# Antibody Fv designs against a Halorubrum type IV pilin

The starting design is an antibody Fv whose loops lie across strands and neighbouring loops of the type IV pilin from Halorubrum sp. Atlit-26R. All structures and shifts in binding described here are computed, not measured. Numbering runs sequentially along each chain.

Target: MDTLKSSASSSNLTRRLGLGDQLGDTAPQATFTIDDNSTDTINITKTGGQSIDGDDLALSVDGERVNESIGGGPWQTGERRQISSDSEFAGGEAVVRIIHDPSGNAIFERTWDFS

Starting design: VH: DVQLQESGPSLVKPSQTLSLTCSVTGDSSKAGFVSWIRKFPGNRLEYMGFVDSEGDTYYNPSLKSRISITRDTSKNQYYLDLNSVTTEDTATYYCANDGLAYWGQGTLVTVSA VL: DIVLTQSPATLSVTPGNSVSLSCRASQSIGNDLHWYQQKSHESPRLLIKYATTRLSGIPSRFSGSGSGTDFTLSINSVETEDFGMYFCQQDYSLNPTFGGGTKLEIK

Predicted complex (target, then binder):
Amino acid sequence: MDTLKSSASSSNLTRRLGLGDQLGDTAPQATFTIDDNSTDTINITKTGGQSIDGDDLALSVDGERVNESIGGGPWQTGERRQISSDSEFAGGEAVVRIIHDPSGNAIFERTWDFS
Amino acid sequence: DVQLQESGPSLVKPSQTLSLTCSVTGDSSKAGFVSWIRKFPGNRLEYMGFVDSEGDTYYNPSLKSRISITRDTSKNQYYLDLNSVTTEDTATYYCANDGLAYWGQGTLVTVSA
Amino acid sequence: DIVLTQSPATLSVTPGNSVSLSCRASQSIGNDLHWYQQKSHESPRLLIKYATTRLSGIPSRFSGSGSGTDFTLSINSVETEDFGMYFCQQDYSLNPTFGGGTKLEIK
């Protein structure tokens, strides 16, 4: 786990070795909303923030990655994407995350009821 | 496609709450989030905020102590409340869909004693 | 907030001539810059999204270019229906902002 921060290299973030605060890619800032789901797809709309390449993003449900990537190229505000899971979703409540692979961070997290 | 229409009073007195409704019709499969934008006299546009399909909101920091954006999913209606208005809140108010691609026709609200 | 500065404020042009409208951002915004046209008594109309992508139905005489901080809307061979206001808008930040506009008017 690496918590990012600007220089002064230093920092006030959660830490591992000191400081190169730009050692990896920075997580982009964006917001999303979950619209609905089917048995093996989920529809998510990007509601704000910077454009993010969907090829850099993956969906996680209860900590388990459900696809290789979200895909579709740059994901831009106002766009809805239908995201396929490799397997059917279990019913009931689960934590949905969008993972930004270059930074290793979750950029979105929401509890969702798949039933 | 989607159609949006603003409604509400055209005249509001200072210190009152401005309350507007955005009615959304058409392709409901695109109901992700709805934004409010206002245009002041002199053509300056200001983004006010949004409410998404889960009821989560974003508010422009310049307004956040006075603004509330809500929705009624059963009516496909979205509401703007702006408290404690002054004459500087006189503007044309628009609602817009996903990414500001489709805008309503706008409604002029004048704040005057 | 990210400030978008449009220039010129007013641009007078004879139909048939070409023009360029400038939008500059106070910080890099990648390609998260959009262009709108607004005619009198109408709502804004999205012309170009993400700096360069023309929406369906927008005439090919409109084009966008730029990235980072400097963006341009070009109109080749202006037609009489093109007169009106043009706004740029960014959504790179969580608080979208608009430029002050350029009025395109007949010379």

The heavy chain covers the strands. Its F33 and F50 rest on target T47, D52 and S53 meet target T33, and E54 and D56 form salt bridges with target R110. The light chain mainly takes the loops: D32 and Y50 hydrogen-bond to the backbones of target S51 and T77, Y92 lies against target Q50, and L94 covers target Q29 to T31.

## Light-chain D to A at position 32

Swap in A for light-chain D32 and predicted binding becomes much weaker. The aspartate hydrogen-bonds to the backbone of target S51, whereas alanine only grazes target G49. The pose shifts, and despite some new contacts, heavy-chain F50 leaves target T47. A polar group here probably helps hold the Fv in register. The starting design remains the running best.

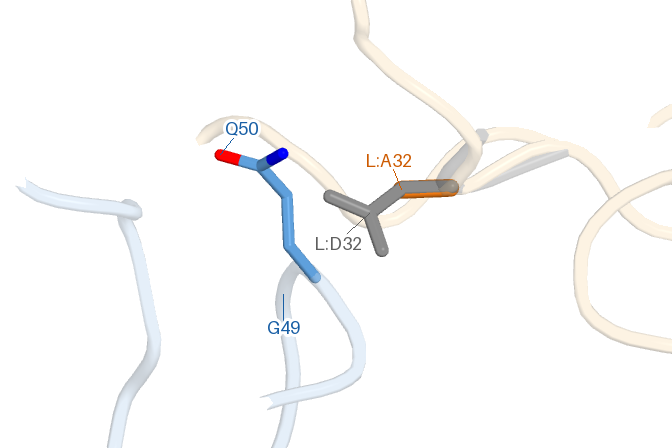
Light-chain D to A at position 32 near target G49 and Q50, with the old binder overlaid on the new pose; the old side chain is gray, the new one orange and target residues blue. The close-ups each come from a single predicted structure, whose polar contacts are dashed; the discussion ignores those that don't recur across predictions.

## Heavy-chain A to V at position 31; light-chain D to E at 91 and L to P at 94

Set against the running best, this triple mutant is predicted to bind better, and it takes over. Light-chain D91 only brushes the target, while the longer E91 lies against target G49 and T77, hydrogen-bonds to T77 and makes a backbone bond with target Q50. Light-chain P94 keeps only target Q29, and heavy-chain position 31 has no steady contact either way. Heavy-chain S53 loses its bond to target T33, and E54 its salt bridge. The glutamate's reach is a plausible source of the gain, but the changes are not separated.

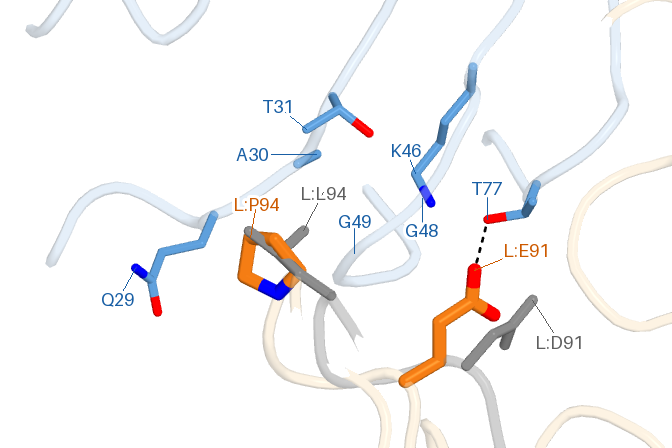
Light-chain D to E at position 91 and L to P at 94, with target Q29 to T31, G49 and T77.

## Heavy-chain S to T at position 53 and G to R at 99; light-chain Y to Q at 92

With these three changes, expected binding falls sharply. No reliable pose emerges. Heavy-chain S53 and G99 barely reach the target in the running best, while light-chain Y92 rests on target Q50. Arginine may crowd the space near target T77, or the lost ring may matter.

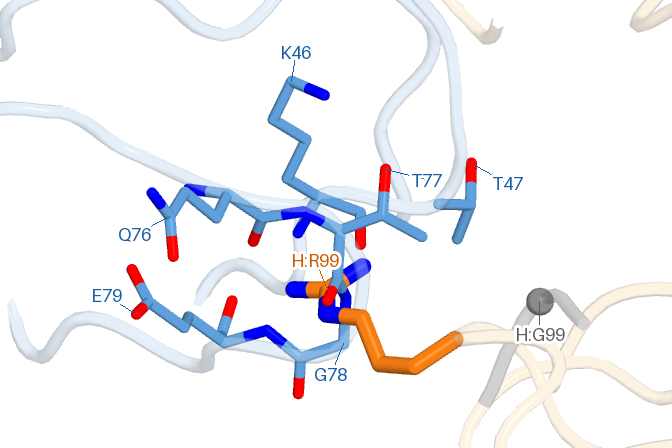
Heavy-chain G to R at position 99, overlaid on the earlier pose near target T47 and Q76 to E79.

## Heavy-chain S to I at position 29 and S to K at 53; light-chain N to S at 31

Make these swaps and the Fv ends up a far weaker binder in the prediction. Heavy-chain K53 turns a glancing contact into a salt bridge with target D35, and the other two positions have no steady contact before or after. The contacts do not explain the drop, and the mutant is set aside.

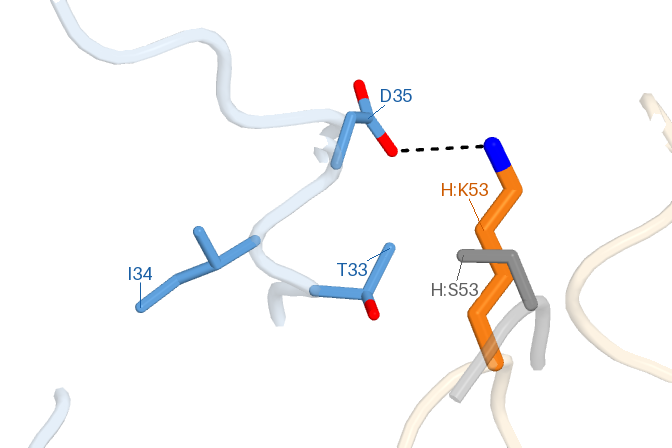
Heavy-chain S to K at position 53 beside target T33, I34 and D35.

## Heavy-chain E to N at position 54

The N54 mutant is modelled as binding more tightly and becomes the running best. The glutamate, by now without its salt bridge, only leans on target W112. Asparagine hydrogen-bonds to target T33 and the backbone of I34, and rests against R110. A short amide that can both donate and accept hydrogen bonds seems to suit this strand better than a long acid.

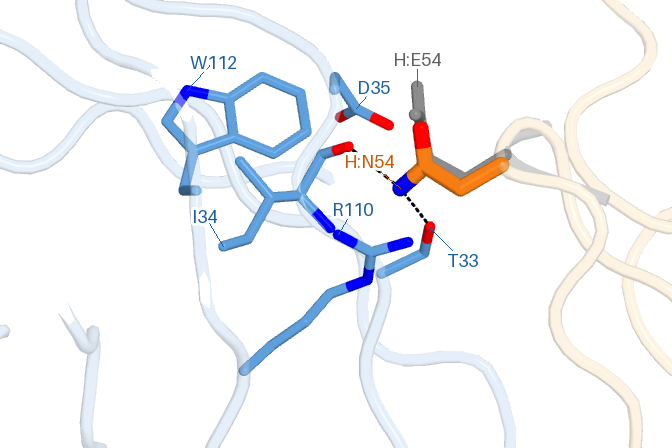
Heavy-chain E to N at position 54 among target T33 to D35, R110 and W112.

## Heavy-chain G to P at position 32

For proline at heavy-chain position 32, the forecast is much looser binding. Neither residue touches the target steadily, but the pose moves: heavy-chain F33 loses target T77 and N54 loses target R110. Proline restricts the backbone and may, in this setting, reposition the loop. Glycine stays.

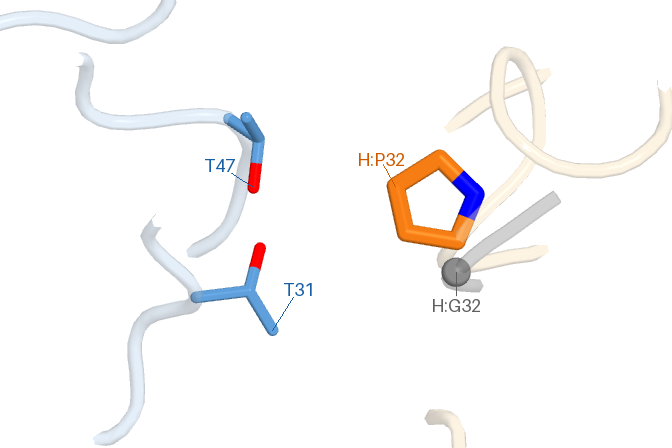
Heavy-chain G to P at position 32 near target T31 and T47, with the old binder overlaid on the new pose.

## Heavy-chain G to P at position 32 and S to K at 53; light-chain D to N at 32

Swap in all three and predicted binding is about level with the running best, which stays. Heavy-chain P32 now rests on target T45, and K53 on target D35. Light-chain N32 keeps the aspartate's contact with target Q50 and its bond to the S51 backbone, suggesting that hydrogen bonding matters more than charge there. The proline's effect appears to depend on the changes accompanying it.

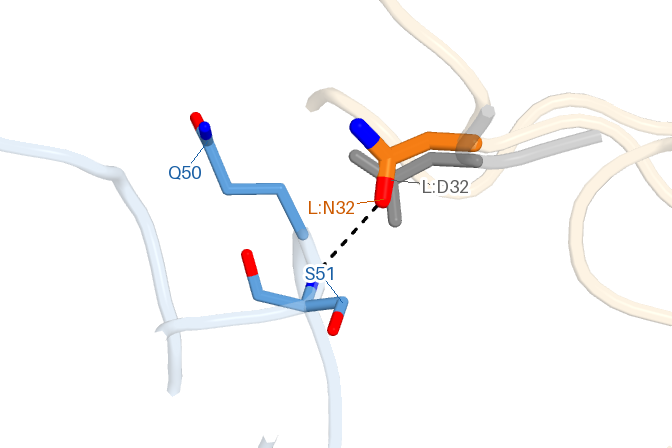
Light-chain D to N at position 32 with target Q50 and S51.

## Heavy-chain N to L at position 54; light-chain Y to E at 50 and E to K at 91

Compared with the running best, this mutant's computed binding is far inferior. Its pose is uncertain. Leucine lacks the hydrogen-bonding amide of heavy-chain N54, glutamate removes the light-chain ring lying on target S51 and Q76, and lysine reverses the charge beside target T77. Any of these could be responsible.

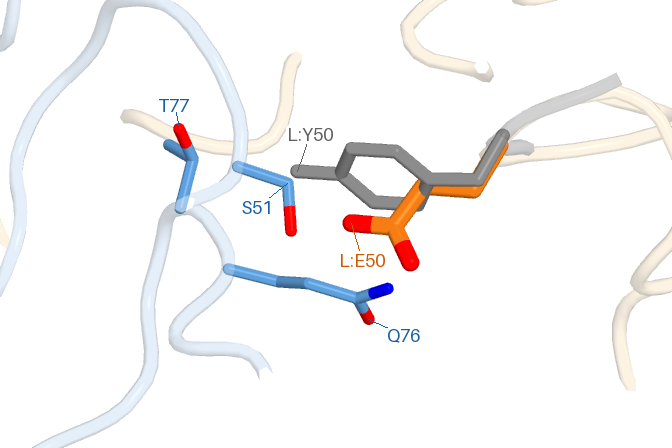
Light-chain Y to E at position 50, overlaid on the earlier pose by target S51, Q76 and T77.

## Heavy-chain D to S at position 98

Serine here is expected to bind much more loosely, so aspartate stays. D98 only skims target G78, and S98 skims T77 and G78, while heavy-chain N54 comes off target R110. These small differences hardly account for the loss; the aspartate may help shape its own loop.

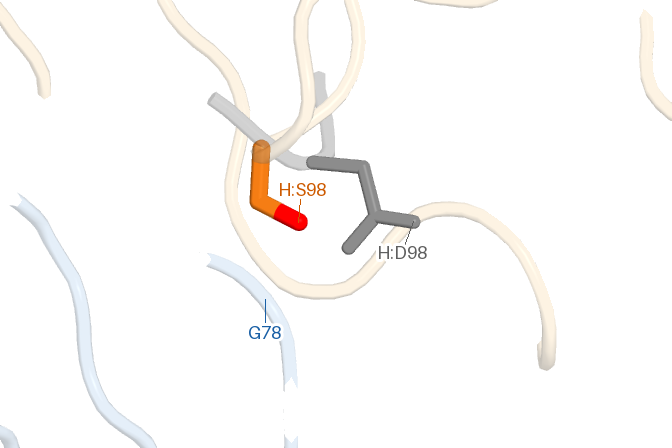
Heavy-chain D to S at position 98 near target G78.

## Heavy-chain S to R at position 53 and D to S at 56; light-chain Y to F at 50

Introduce this trio and the predicted binding is far weaker. No convincing pose is found. The changes remove the acid that pairs heavy-chain D56 with target R110, and the light-chain hydroxyl that probably bonds to the backbone of target T77. They also add a bulky arginine near target D35, so the cause cannot be singled out.

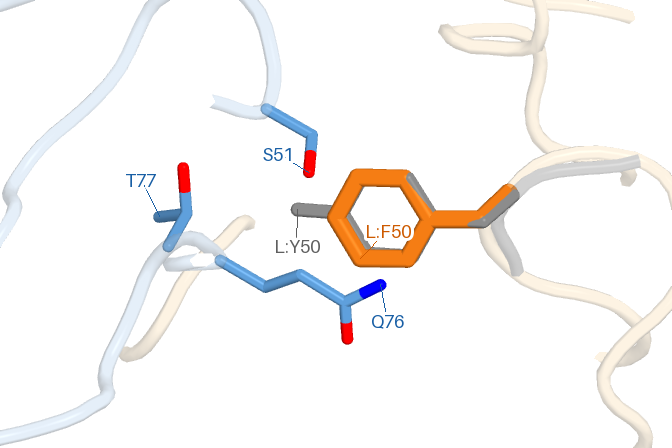
Light-chain Y to F at position 50, overlaid on the earlier pose by target S51, Q76 and T77.

## Light-chain S to L at position 93

The L93 mutant's modelled binding is essentially indistinguishable from that of the running best, and serine is kept. Both residues merely brush target Q29 and G49. Light-chain Y92 gains a backbone bond with target Q50 while Y50 loses target S51. The position seems peripheral enough to accept extra bulk.

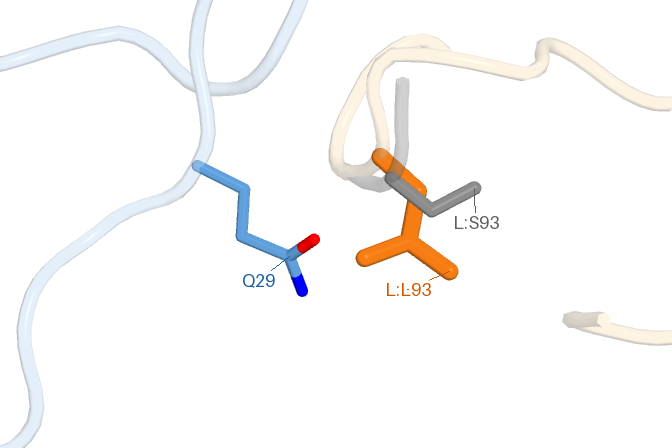
Light-chain S to L at position 93 near target Q29.

## Heavy-chain F to Q at position 33

With glutamine, the Fv is predicted to bind far more loosely. It has no dependable pose. The phenylalanine spans target T47, T77 and G78, where threonine methyl groups and a glycine offer a shallow surface for a ring. A flexible polar side chain probably covers it poorly, and F33 stays.

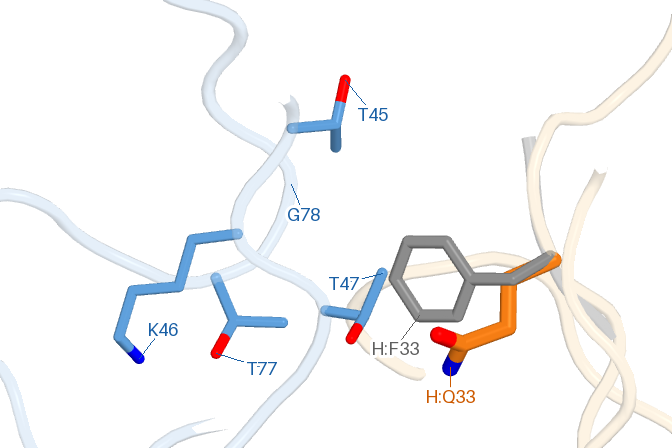
Heavy-chain F to Q at position 33, overlaid on the earlier pose by target T45 to T47, T77 and G78.

## Heavy-chain F to E at position 33 and S to K at 53; light-chain Y to T at 92

Swap these in and expected binding drops steeply. Again the pose is unresolved. Two rings go, one from target T47 and one from target Q50, and lysine enters near target D35. Losing heavy-chain F33 may be enough, given the glutamine result, though this mutant cannot show that.

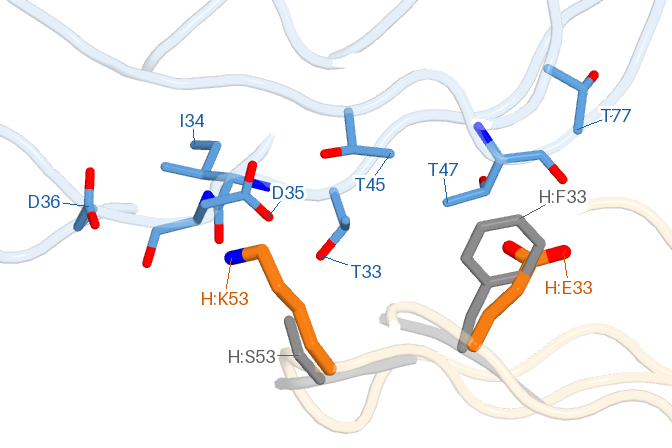
Heavy-chain F to E at position 33 and S to K at 53, overlaid on the earlier pose by target T33 to D36, T45, T47 and T77.

## Light-chain E to T at position 91

Against the running best, the T91 mutant is computed to bind far worse, so glutamate stays. No trustworthy pose is obtained. Short, branched and uncharged, threonine probably cannot reproduce the way E91 spans target G49 and T77 and hydrogen-bonds to the latter.

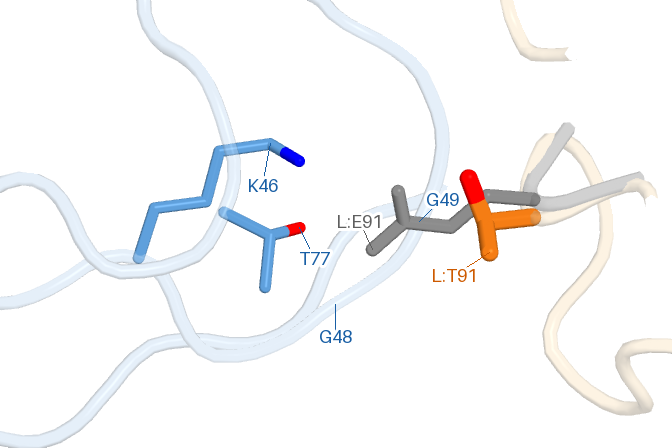
Light-chain E to T at position 91, overlaid on the earlier pose by target K46, G48, G49 and T77.

## Heavy-chain G to P at position 32 and S to K at 53; light-chain P to R at 96

This combination is predicted to bind more tightly and becomes the running best. Heavy-chain P32 rests on target T45, and K53 lies along target T33 and forms a salt bridge with D35. Light-chain R96 bonds to the backbone of target T47, where proline had no steady contact. The earlier mutant with the same heavy-chain pair only drew level, which hints at a role for arginine, but it also differed at light-chain position 32.

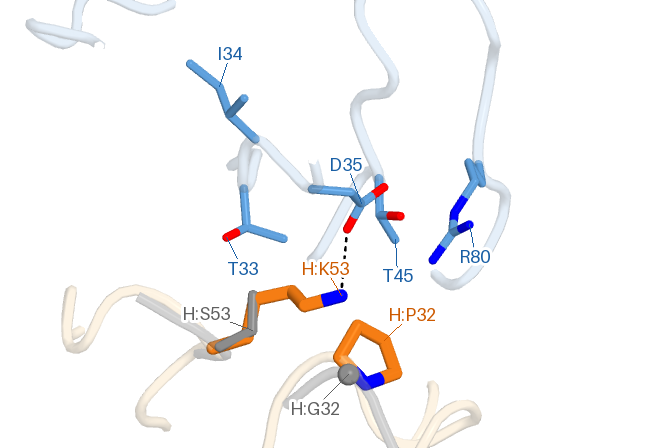
Heavy-chain S to K at position 53 and G to P at 32, with target T33 to D35, T45 and R80.

## The resulting design

The best design overall carries heavy-chain V31, P32, K53 and N54 with light-chain E91, P94 and R96. Its interface is modelled with confidence, and it is predicted to bind far better than the start.

Final design: VH: DVQLQESGPSLVKPSQTLSLTCSVTGDSSKVPFVSWIRKFPGNRLEYMGFVDKNGDTYYNPSLKSRISITRDTSKNQYYLDLNSVTTEDTATYYCANDGLAYWGQGTLVTVSA VL: DIVLTQSPATLSVTPGNSVSLSCRASQSIGNDLHWYQQKSHESPRLLIKYATTRLSGIPSRFSGSGSGTDFTLSINSVETEDFGMYFCQQEYSPNRTFGGGTKLEIK

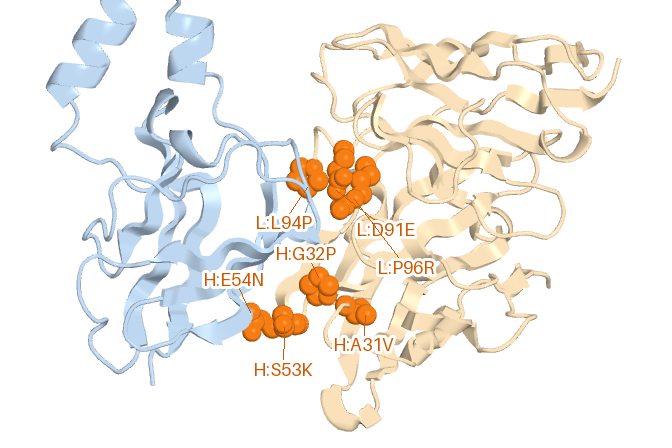
The whole final complex, with the target pale blue, the binder pale orange and side chains that differ from the start as orange spheres.

## What this target wants from a binder

The predictions favor aromatic cover over target T47, surrounded by well-placed hydrogen bonds, many to exposed backbone. Single changes give the firmest support to a ring at heavy-chain 33, an amide at heavy-chain 54 for target T33 and I34, and an aspartate at heavy-chain 98. They also support a glutamate at light-chain 91 for target T77 and a hydrogen-bonding side chain at light-chain 32 for target S51.

Heavy-chain F50, D52 and D56 and light-chain Y50 and Y92 also carry the modelled interface, though none is tested alone. Heavy-chain P32 and K53 with light-chain R96 are favored as a set.

The predictions argue against polar replacements for heavy-chain F33, alanine at light-chain 32, threonine at light-chain 91, serine at heavy-chain 98 and proline alone at heavy-chain 32. A new salt bridge to target D35 is no guarantee of better predicted binding.